# Side-chain edits in a minibinder against a DoxX family membrane protein

The target is a DoxX family membrane protein.

Target sequence: MSISNAILRGVSGAYILQSGYGKLGLPNEAAAGIQGLAATGIPAVADMDSDTFGKFVAYSELGIGGALLAPFIPSRLAGLGLGAFSTGLLAIYFRNPAMTQDDGIRPSQDGTGLSKDLFLAAIAGALVFAPAKKRKKAKNKSK

Starting binder sequence: MSEEERADEREYVREMIEDVRNAIAAKKAERAAASDGKERDFPFLTILFLEEMLAGLEFYLSLLN

Co-folded model of the target and the binder:
């Protein structure tokens, strides 16, 4: 693991892990609120059980955060999880007018939390699409 | 990026696509076997998550051609 990947994984992983931990104890009303916000970007989640949705978010953040912090997890795998999660959150950010100022880009006060997912998406891209050092090992292994 | 490097990256991305597709298929089978509506919600969310990963990988593969 490169020093840059260790920094990206360490910082993003710690942040997401604590975020997931904080969501484990959410009451039904808070989970329904997160679900309602998510539905503005991903309508398919609108009708499901609120507690199930809240648990999925919490467990996903715990799993992604843990994978980023665990050095034995490949950076590309951890990055794929982070990328899928951050992309979903950015869909909410850009599709919900309350999250952005009049330009549709700069965050409103309500959108500042979701706007941070731009940085997570960039980190995910760096982890997934990094140069193929593992590919050279895979070539050697296959010979 | 040289053509050799691009070809190596295409092969790597295709391997990741295959892995994600297999995970989606397994989760779809799990969802279809679930009898309770709540038991189907978690696998549904997992499939949605994995399909987003797949779409990103397929887009990246298209850039490597």

None of these binders has been made or assayed; all structures and binding effects are predictions.

## The surfaces of the two binder helices

With E9I, predicted affinity for the target decreases relative to the starting design. The edit replaces a charged glutamate in binder helix 1 with a branched hydrocarbon side chain. Neither design can be placed reliably on the target, so contacts cannot explain the difference. The starting design remains the incumbent, the best design so far and the parent of the next mutant.

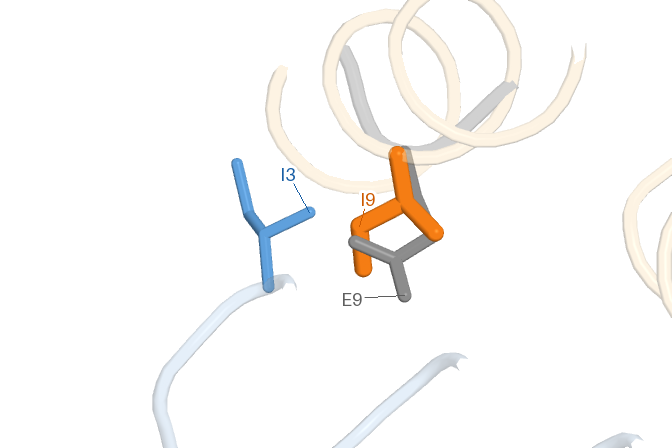
E9I near target Ile3, with the old binder laid onto the new pose, the old side chain in gray, the new one in orange and the target residue in blue. Throughout, dashed lines are the polar contacts of just the one model drawn; the text counts only contacts that most of the models share.

L45F, in binder helix 2, seems to diminish predicted affinity. Phenylalanine keeps the position hydrophobic but is larger and more rigid than leucine. The binding mode is again unresolved, which leaves the cause open, and the edit is dropped.

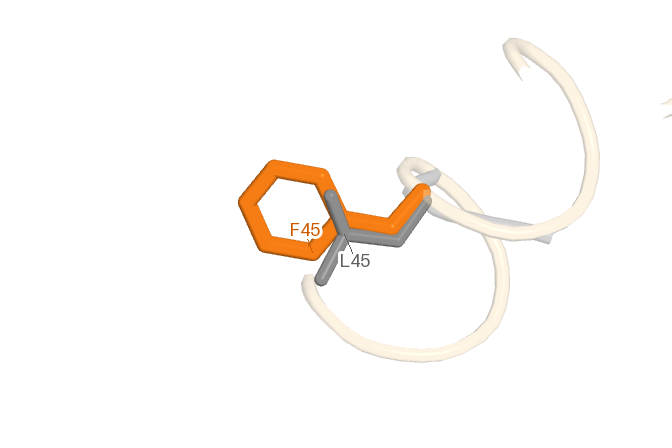
L45F, with the old binder laid onto the new pose and no target residue close enough to be drawn.

Carrying V20F, the binder is predicted to bind far better than the incumbent. The complex now adopts a well-defined arrangement, in which Phe20 of binder helix 1 rests against target Leu77 and Leu80. The ring plausibly reaches a hydrophobic patch that the short valine cannot, helping to fix the binder's orientation. This mutant becomes the incumbent.

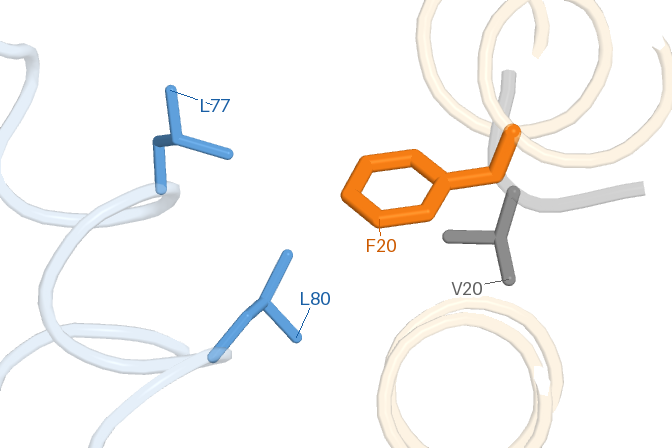
V20F with target Leu77 and Leu80.

## The first turns of helix 1 and the body of helix 2

What E4D produces is essentially unaltered predicted binding. Near the start of binder helix 1, neither glutamate nor the shorter aspartate makes a lasting contact with the target. Both carry the same charge, so there is presumably little to distinguish them. The incumbent keeps Glu4.

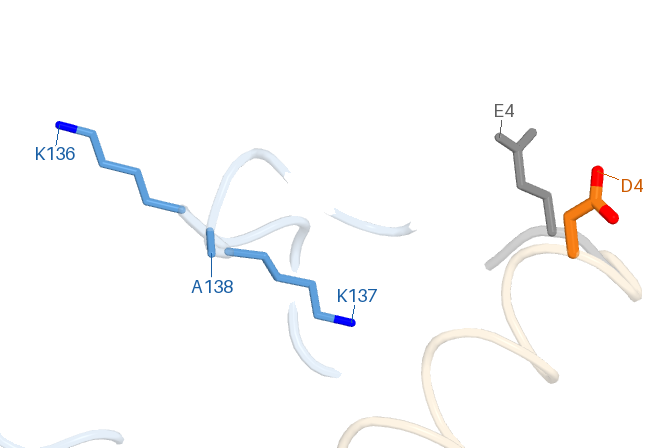
E4D with target Lys136, Lys137 and Ala138.

For the Y12K mutant, computed affinity is far lower than the incumbent's. Tyr12 of binder helix 1 lies against target Arg76 and Ala132, whereas the mutant has no dependable placement. Lysine removes a broad aromatic surface and would bring a positive charge close to the arginine, and either could account for the loss. Tyr12 is retained.

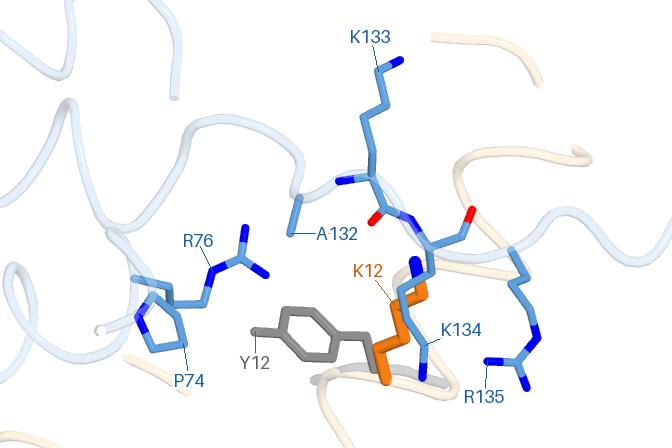
Y12K laid onto the earlier design's pose, with target Pro74, Arg76, Ala132, Lys133, Lys134 and Arg135.

The M53Y mutant is expected to associate with the target much less readily than the incumbent. Met53 of binder helix 2 fits against target Leu80 and Gly81, and with tyrosine the docking becomes uncertain. Because glycine has no side chain, it probably leaves a shallow hollow that suits flexible methionine better than a rigid ring bearing a hydroxyl. The edit is discarded.

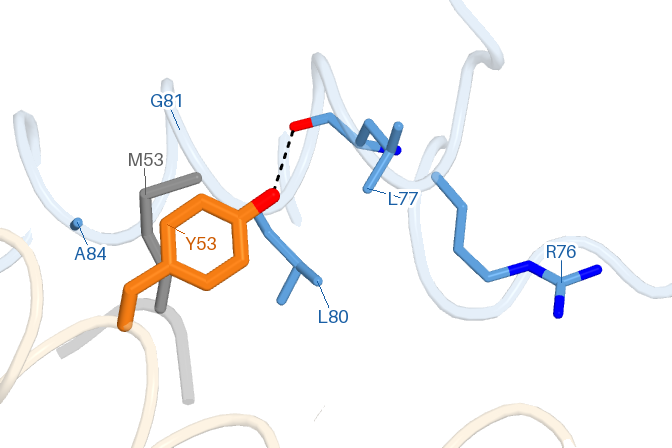
M53Y with target Arg76, Leu77, Leu80, Gly81 and Ala84.

Following D41L, modelled affinity decreases sharply from that of the incumbent. Asp41 of binder helix 2 touches target Met48 and forms a hydrogen bond with the backbone of target Asp49; the mutant finds no well-defined position. Leucine could in principle pack against methionine, but its side chain cannot form hydrogen bonds, which suggests that the polar contact matters here. Asp41 stays.

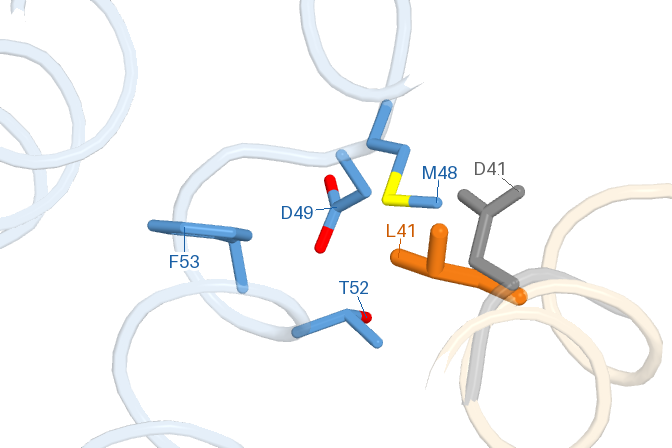
D41L laid onto the earlier design's pose, with target Met48, Asp49, Thr52 and Phe53.

E4K+M16V appears to diminish predicted affinity greatly. In the incumbent's helix 1, Glu4 has no persistent partner, while Met16 leans on target Arg76. The double mutant cannot be positioned with confidence. Loss of the methionine contact is the likelier cause, although this mutant alone cannot separate it from the charge reversal at position 4. Neither edit is kept.

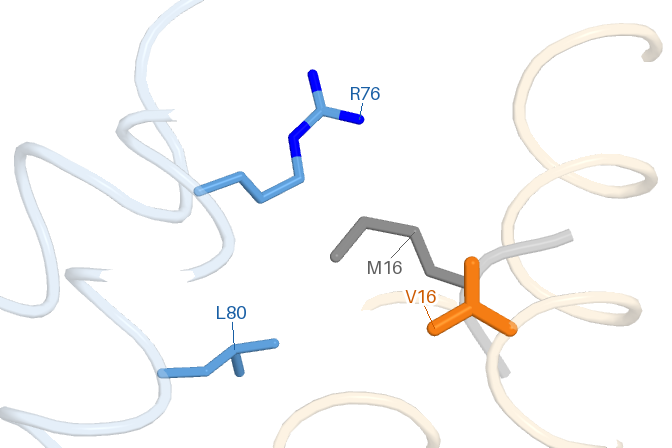
The M16V edit of the double mutant, with target Arg76 and Leu80.

## Around target Arg76 and along binder helix 2

With V13N in helix 1, the binder is predicted to bind better than the incumbent. Valine and asparagine both only graze target Arg76, but binder Met16 gains a contact with target Leu77. A polar amide may be a more suitable neighbor for arginine, and the new packing hints at a small adjustment of the helix. V13N joins V20F in the incumbent.

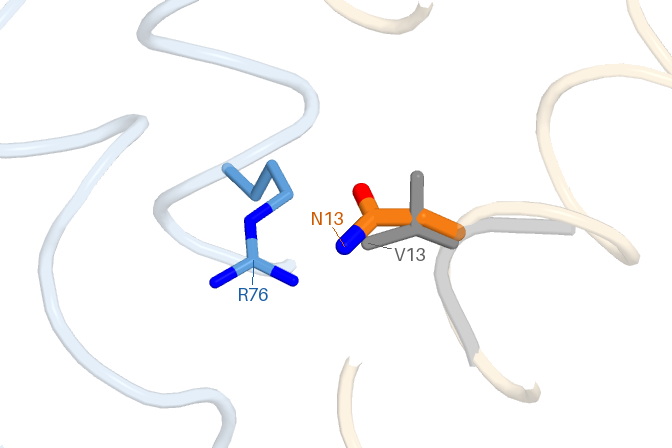
V13N with target Arg76.

D41M produces much weaker predicted binding. Where binder Asp41 engages target Met48 and the backbone of target Asp49, methionine leaves the complex without a reliable geometry. A flexible hydrophobic side chain thus fares poorly, as the branched leucine does, supporting the inference that this site needs a hydrogen-bond acceptor. The incumbent is unchanged.

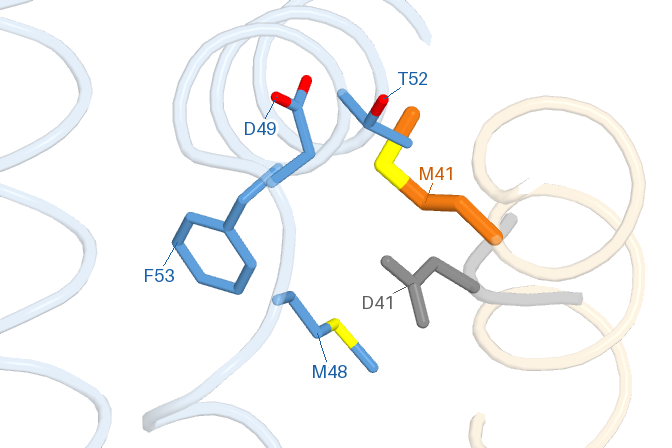
D41M laid onto the earlier design's pose, with target Met48, Asp49, Thr52 and Phe53.

For E52A+Y60Q, both in binder helix 2, computed affinity is higher than the incumbent's. Binder Ala52 keeps the contact that Glu52 makes with target Ala84, without holding a charge against that nonpolar residue. Binder Tyr60 packs against target Arg76 and Phe129 and hydrogen-bonds to the Phe129 backbone. Gln60 preserves that packing, extends it to target Val128, and hydrogen-bonds instead to target Arg76 and the Val128 backbone, as an amide's donor and acceptor groups allow. Meanwhile, binder Phe20 loses touch with target Leu80. Either edit, or both, could supply the gain, and the pair is carried forward in the new incumbent.

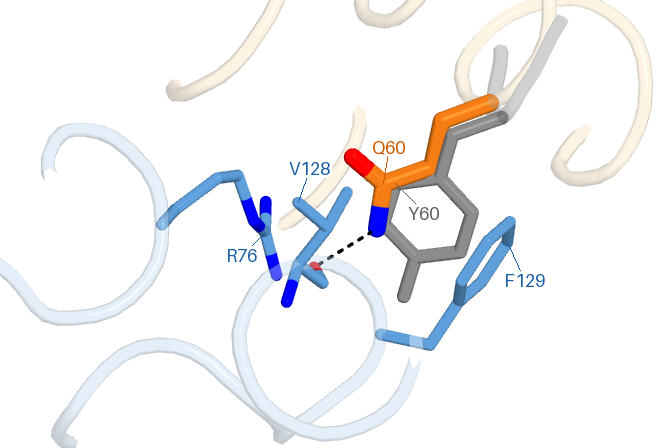
The Y60Q edit of the double mutant, with target Arg76, Val128 and Phe129.

## The middle of helix 1 and the early turns of helix 2

The M16Q mutant is predicted to associate far less readily than the incumbent. Binder Met16 spans target Arg76 and Leu77, whereas glutamine, of similar length but polar, holds no stable contact. Binder Glu9 and Tyr12 also lose their contacts with target Ala132, and binder Asn13 loses the hydrogen bond to target Arg76 that it makes in the current incumbent. Length alone is apparently insufficient, and Met16 stays.

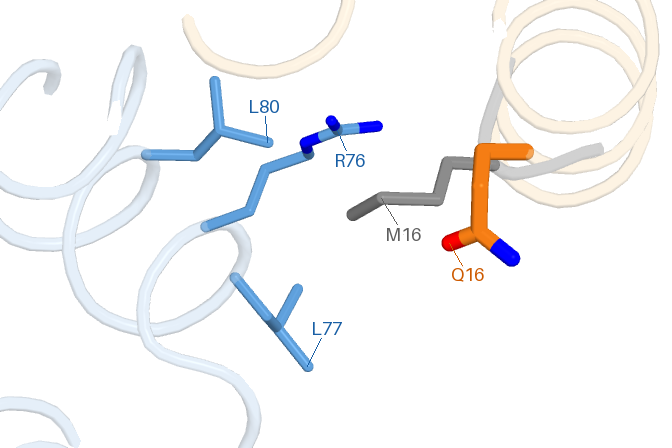
M16Q with target Arg76, Leu77 and Leu80.

After L45R, predicted affinity falls steeply relative to the incumbent. Binder Leu45 nestles among target Met48, Phe53 and Phe56, and the arginine mutant has no trustworthy binding mode. Burying a charge in this hydrophobic cluster is probably costly. The earlier L45F result, though obtained in a poorly defined complex, suggests that size or shape matters too. Leucine is retained.

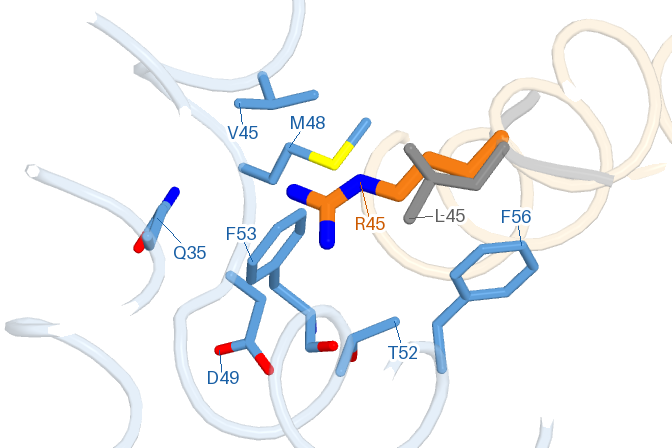
L45R laid onto the earlier design's pose, with target Gln35, Val45, Met48, Asp49, Thr52, Phe53 and Phe56.

M16V on its own seems to diminish modelled affinity severely. Unlike methionine, valine merely brushes target Arg76 and misses target Leu77. Binder Glu9 and Tyr12 let go of target Ala132, and binder Leu57 parts from target Arg76. Hydrophobicity without reach appears inadequate, and this edit could by itself explain the E4K+M16V result. It is not adopted.

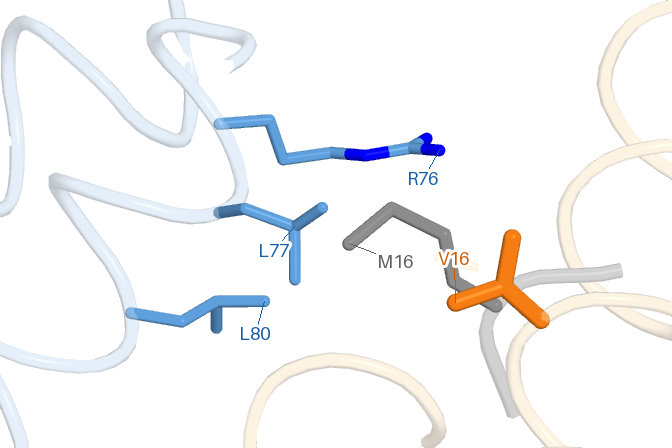
M16V with target Arg76, Leu77 and Leu80.

Carrying M16N, the binder is expected to bind far worse than the incumbent. Short, polar asparagine reduces methionine's packing to a glancing touch on target Arg76. Binder Tyr12 loses its contact with target Ala132, while binder Asn13 loses its hydrogen bond, and Leu57 its packing, with target Arg76. Together, the substitutions suggest that the long, nonpolar Met16 also steadies the surrounding interface. It remains in place.

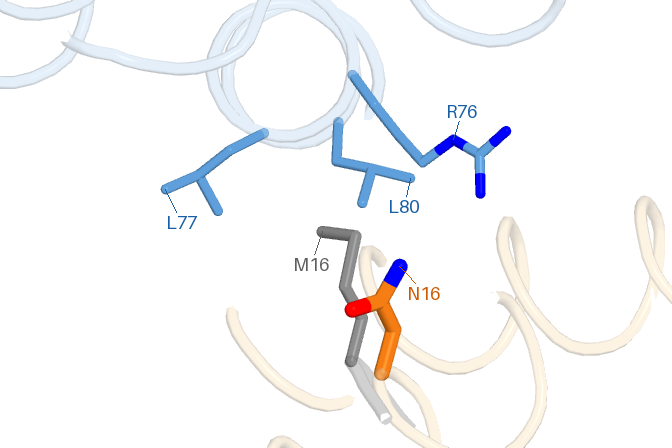
M16N with target Arg76, Leu77 and Leu80.

## The middle of helix 2 and the binder's N-terminus

What M53L yields is much weaker computed binding. Leucine still meets target Leu80 but contacts target Ala84 in place of Gly81. Binder Phe49 separates from target Phe56, and the salt bridge from binder Lys38 to target Asp49 disappears. Binder Glu9 trades its hydrogen bond to the target Ala132 backbone for a salt bridge with target Arg135. Even this conservative edit seems to shift how the binder sits, and it is dropped.

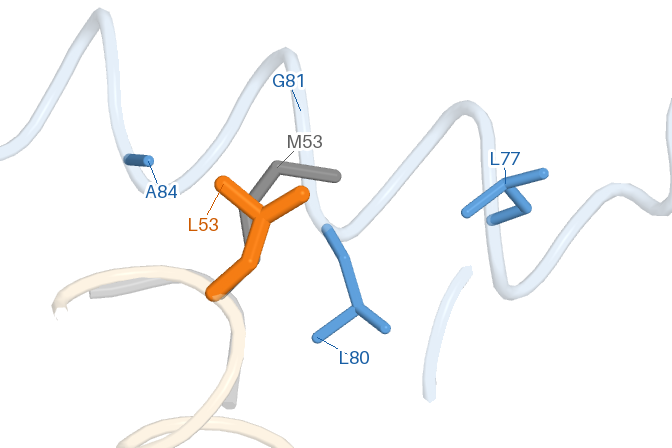
M53L with target Leu77, Leu80, Gly81 and Ala84.

For M53I, predicted affinity is far below the incumbent's. Isoleucine contacts target Leu80 and Gly81 just as methionine does, so its immediate partners do not explain the result. The losses lie elsewhere, between binder Glu9 and target Ala132, binder Met16 and target Arg76, and binder Phe49 and target Phe56. Branching near the backbone may prevent the binder from seating closely. Met53 is kept.

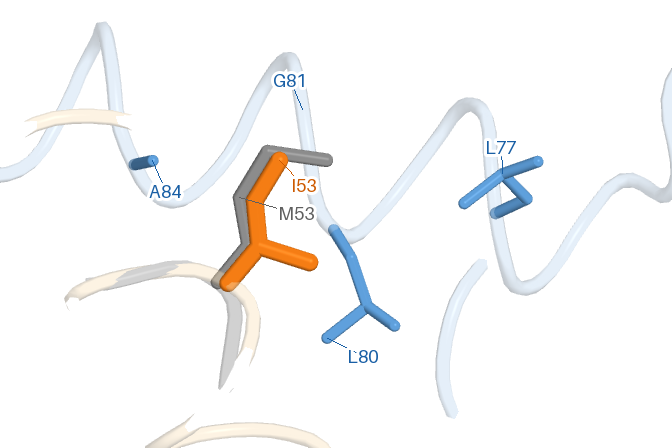
M53I with target Leu77, Leu80, Gly81 and Ala84.

The M53W mutant is modelled as associating much less readily than the incumbent. Tryptophan retains the contacts with target Leu80 and Gly81, adds target Ile64 and Leu77, and hydrogen-bonds to the Leu77 backbone. However, binder Tyr12 comes away from target Arg76 and Ala132, and binder Glu9 loses its hydrogen bond to the Ala132 backbone. The bulky ring apparently gains local contacts at the expense of helix 1, and the edit is rejected.

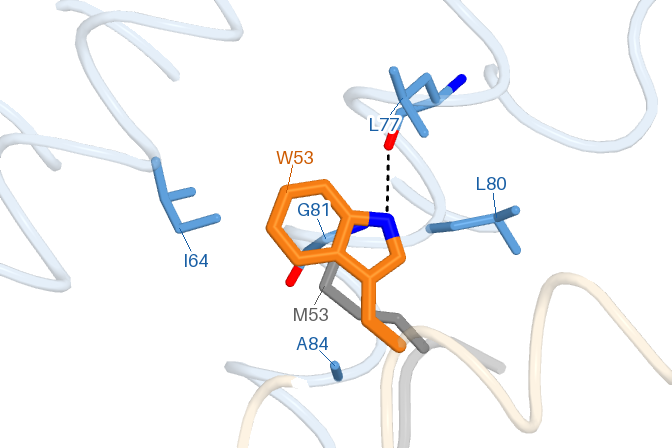
M53W with target Ile64, Leu77, Leu80, Gly81 and Ala84.

With E4K alone, predicted affinity is maintained at about the incumbent's level. Neither glutamate nor lysine at binder position 4 engages the target consistently. Tolerance of this charge reversal further implicates M16V in the E4K+M16V result. The incumbent keeps Glu4.

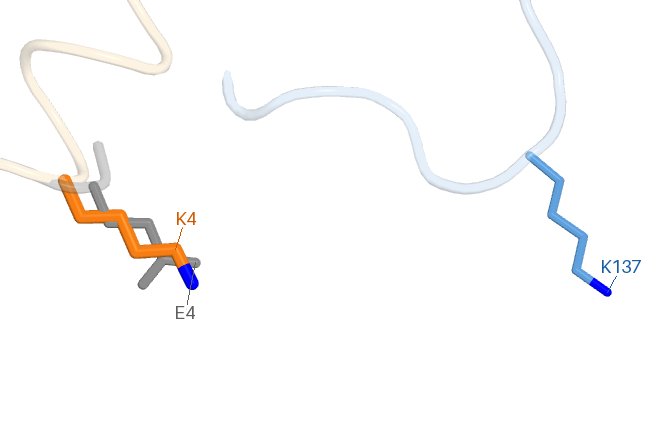
E4K with target Lys137.

## The interface as a whole

The best design overall is V13N+V20F+E52A+Y60Q. It is predicted to bind far better than the starting design, through a confidently modelled interface.

Final binder sequence: MSEEERADEREYNREMIEDFRNAIAAKKAERAAASDGKERDFPFLTILFLEAMLAGLEFQLSLLN

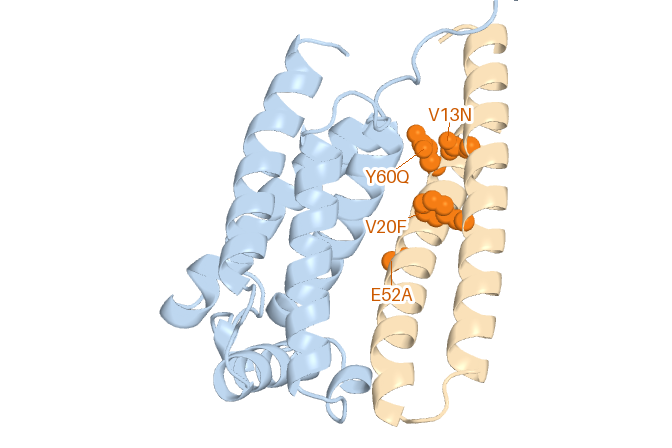
The final complex, with the target in pale blue, the binder in pale orange and the side chains that differ from the start as orange spheres.

The predictions favor closely fitted hydrophobic side chains along the target helix that bears Leu77, Leu80, Gly81 and Ala84. Phenylalanine at binder position 20, facing target Leu77, gives the largest predicted gain. Binder positions 16 and 53 both favor methionine, probably because it is long, unbranched and nonpolar. Binder position 45 favors leucine against target Met48, Phe53 and Phe56. Binder Phe42, Phe44, Phe49, Leu57, Phe59 and Leu63 extend the modelled packing, although no mutant tests them.

Around this core, the predictions favor groups that complement target Arg76 and accessible target backbone. In the binder, these are an aromatic ring at position 12, a small amide at 13, and aspartate at 41 to accept a backbone hydrogen bond. Binder Ala52 and Gln60 are favored as a pair. Binder Glu9 and Lys38 form modelled salt bridges with target Arg76 and Asp49, respectively, while position 4 tolerates either charge.

The predictions disfavor lysine at binder position 12, short or polar residues at 16, hydrophobic replacements at 41, arginine and possibly phenylalanine at 45, and branched or aromatic residues at 53. They favor side chains that preserve the fit of both helices over those that add contacts at one site while loosening another.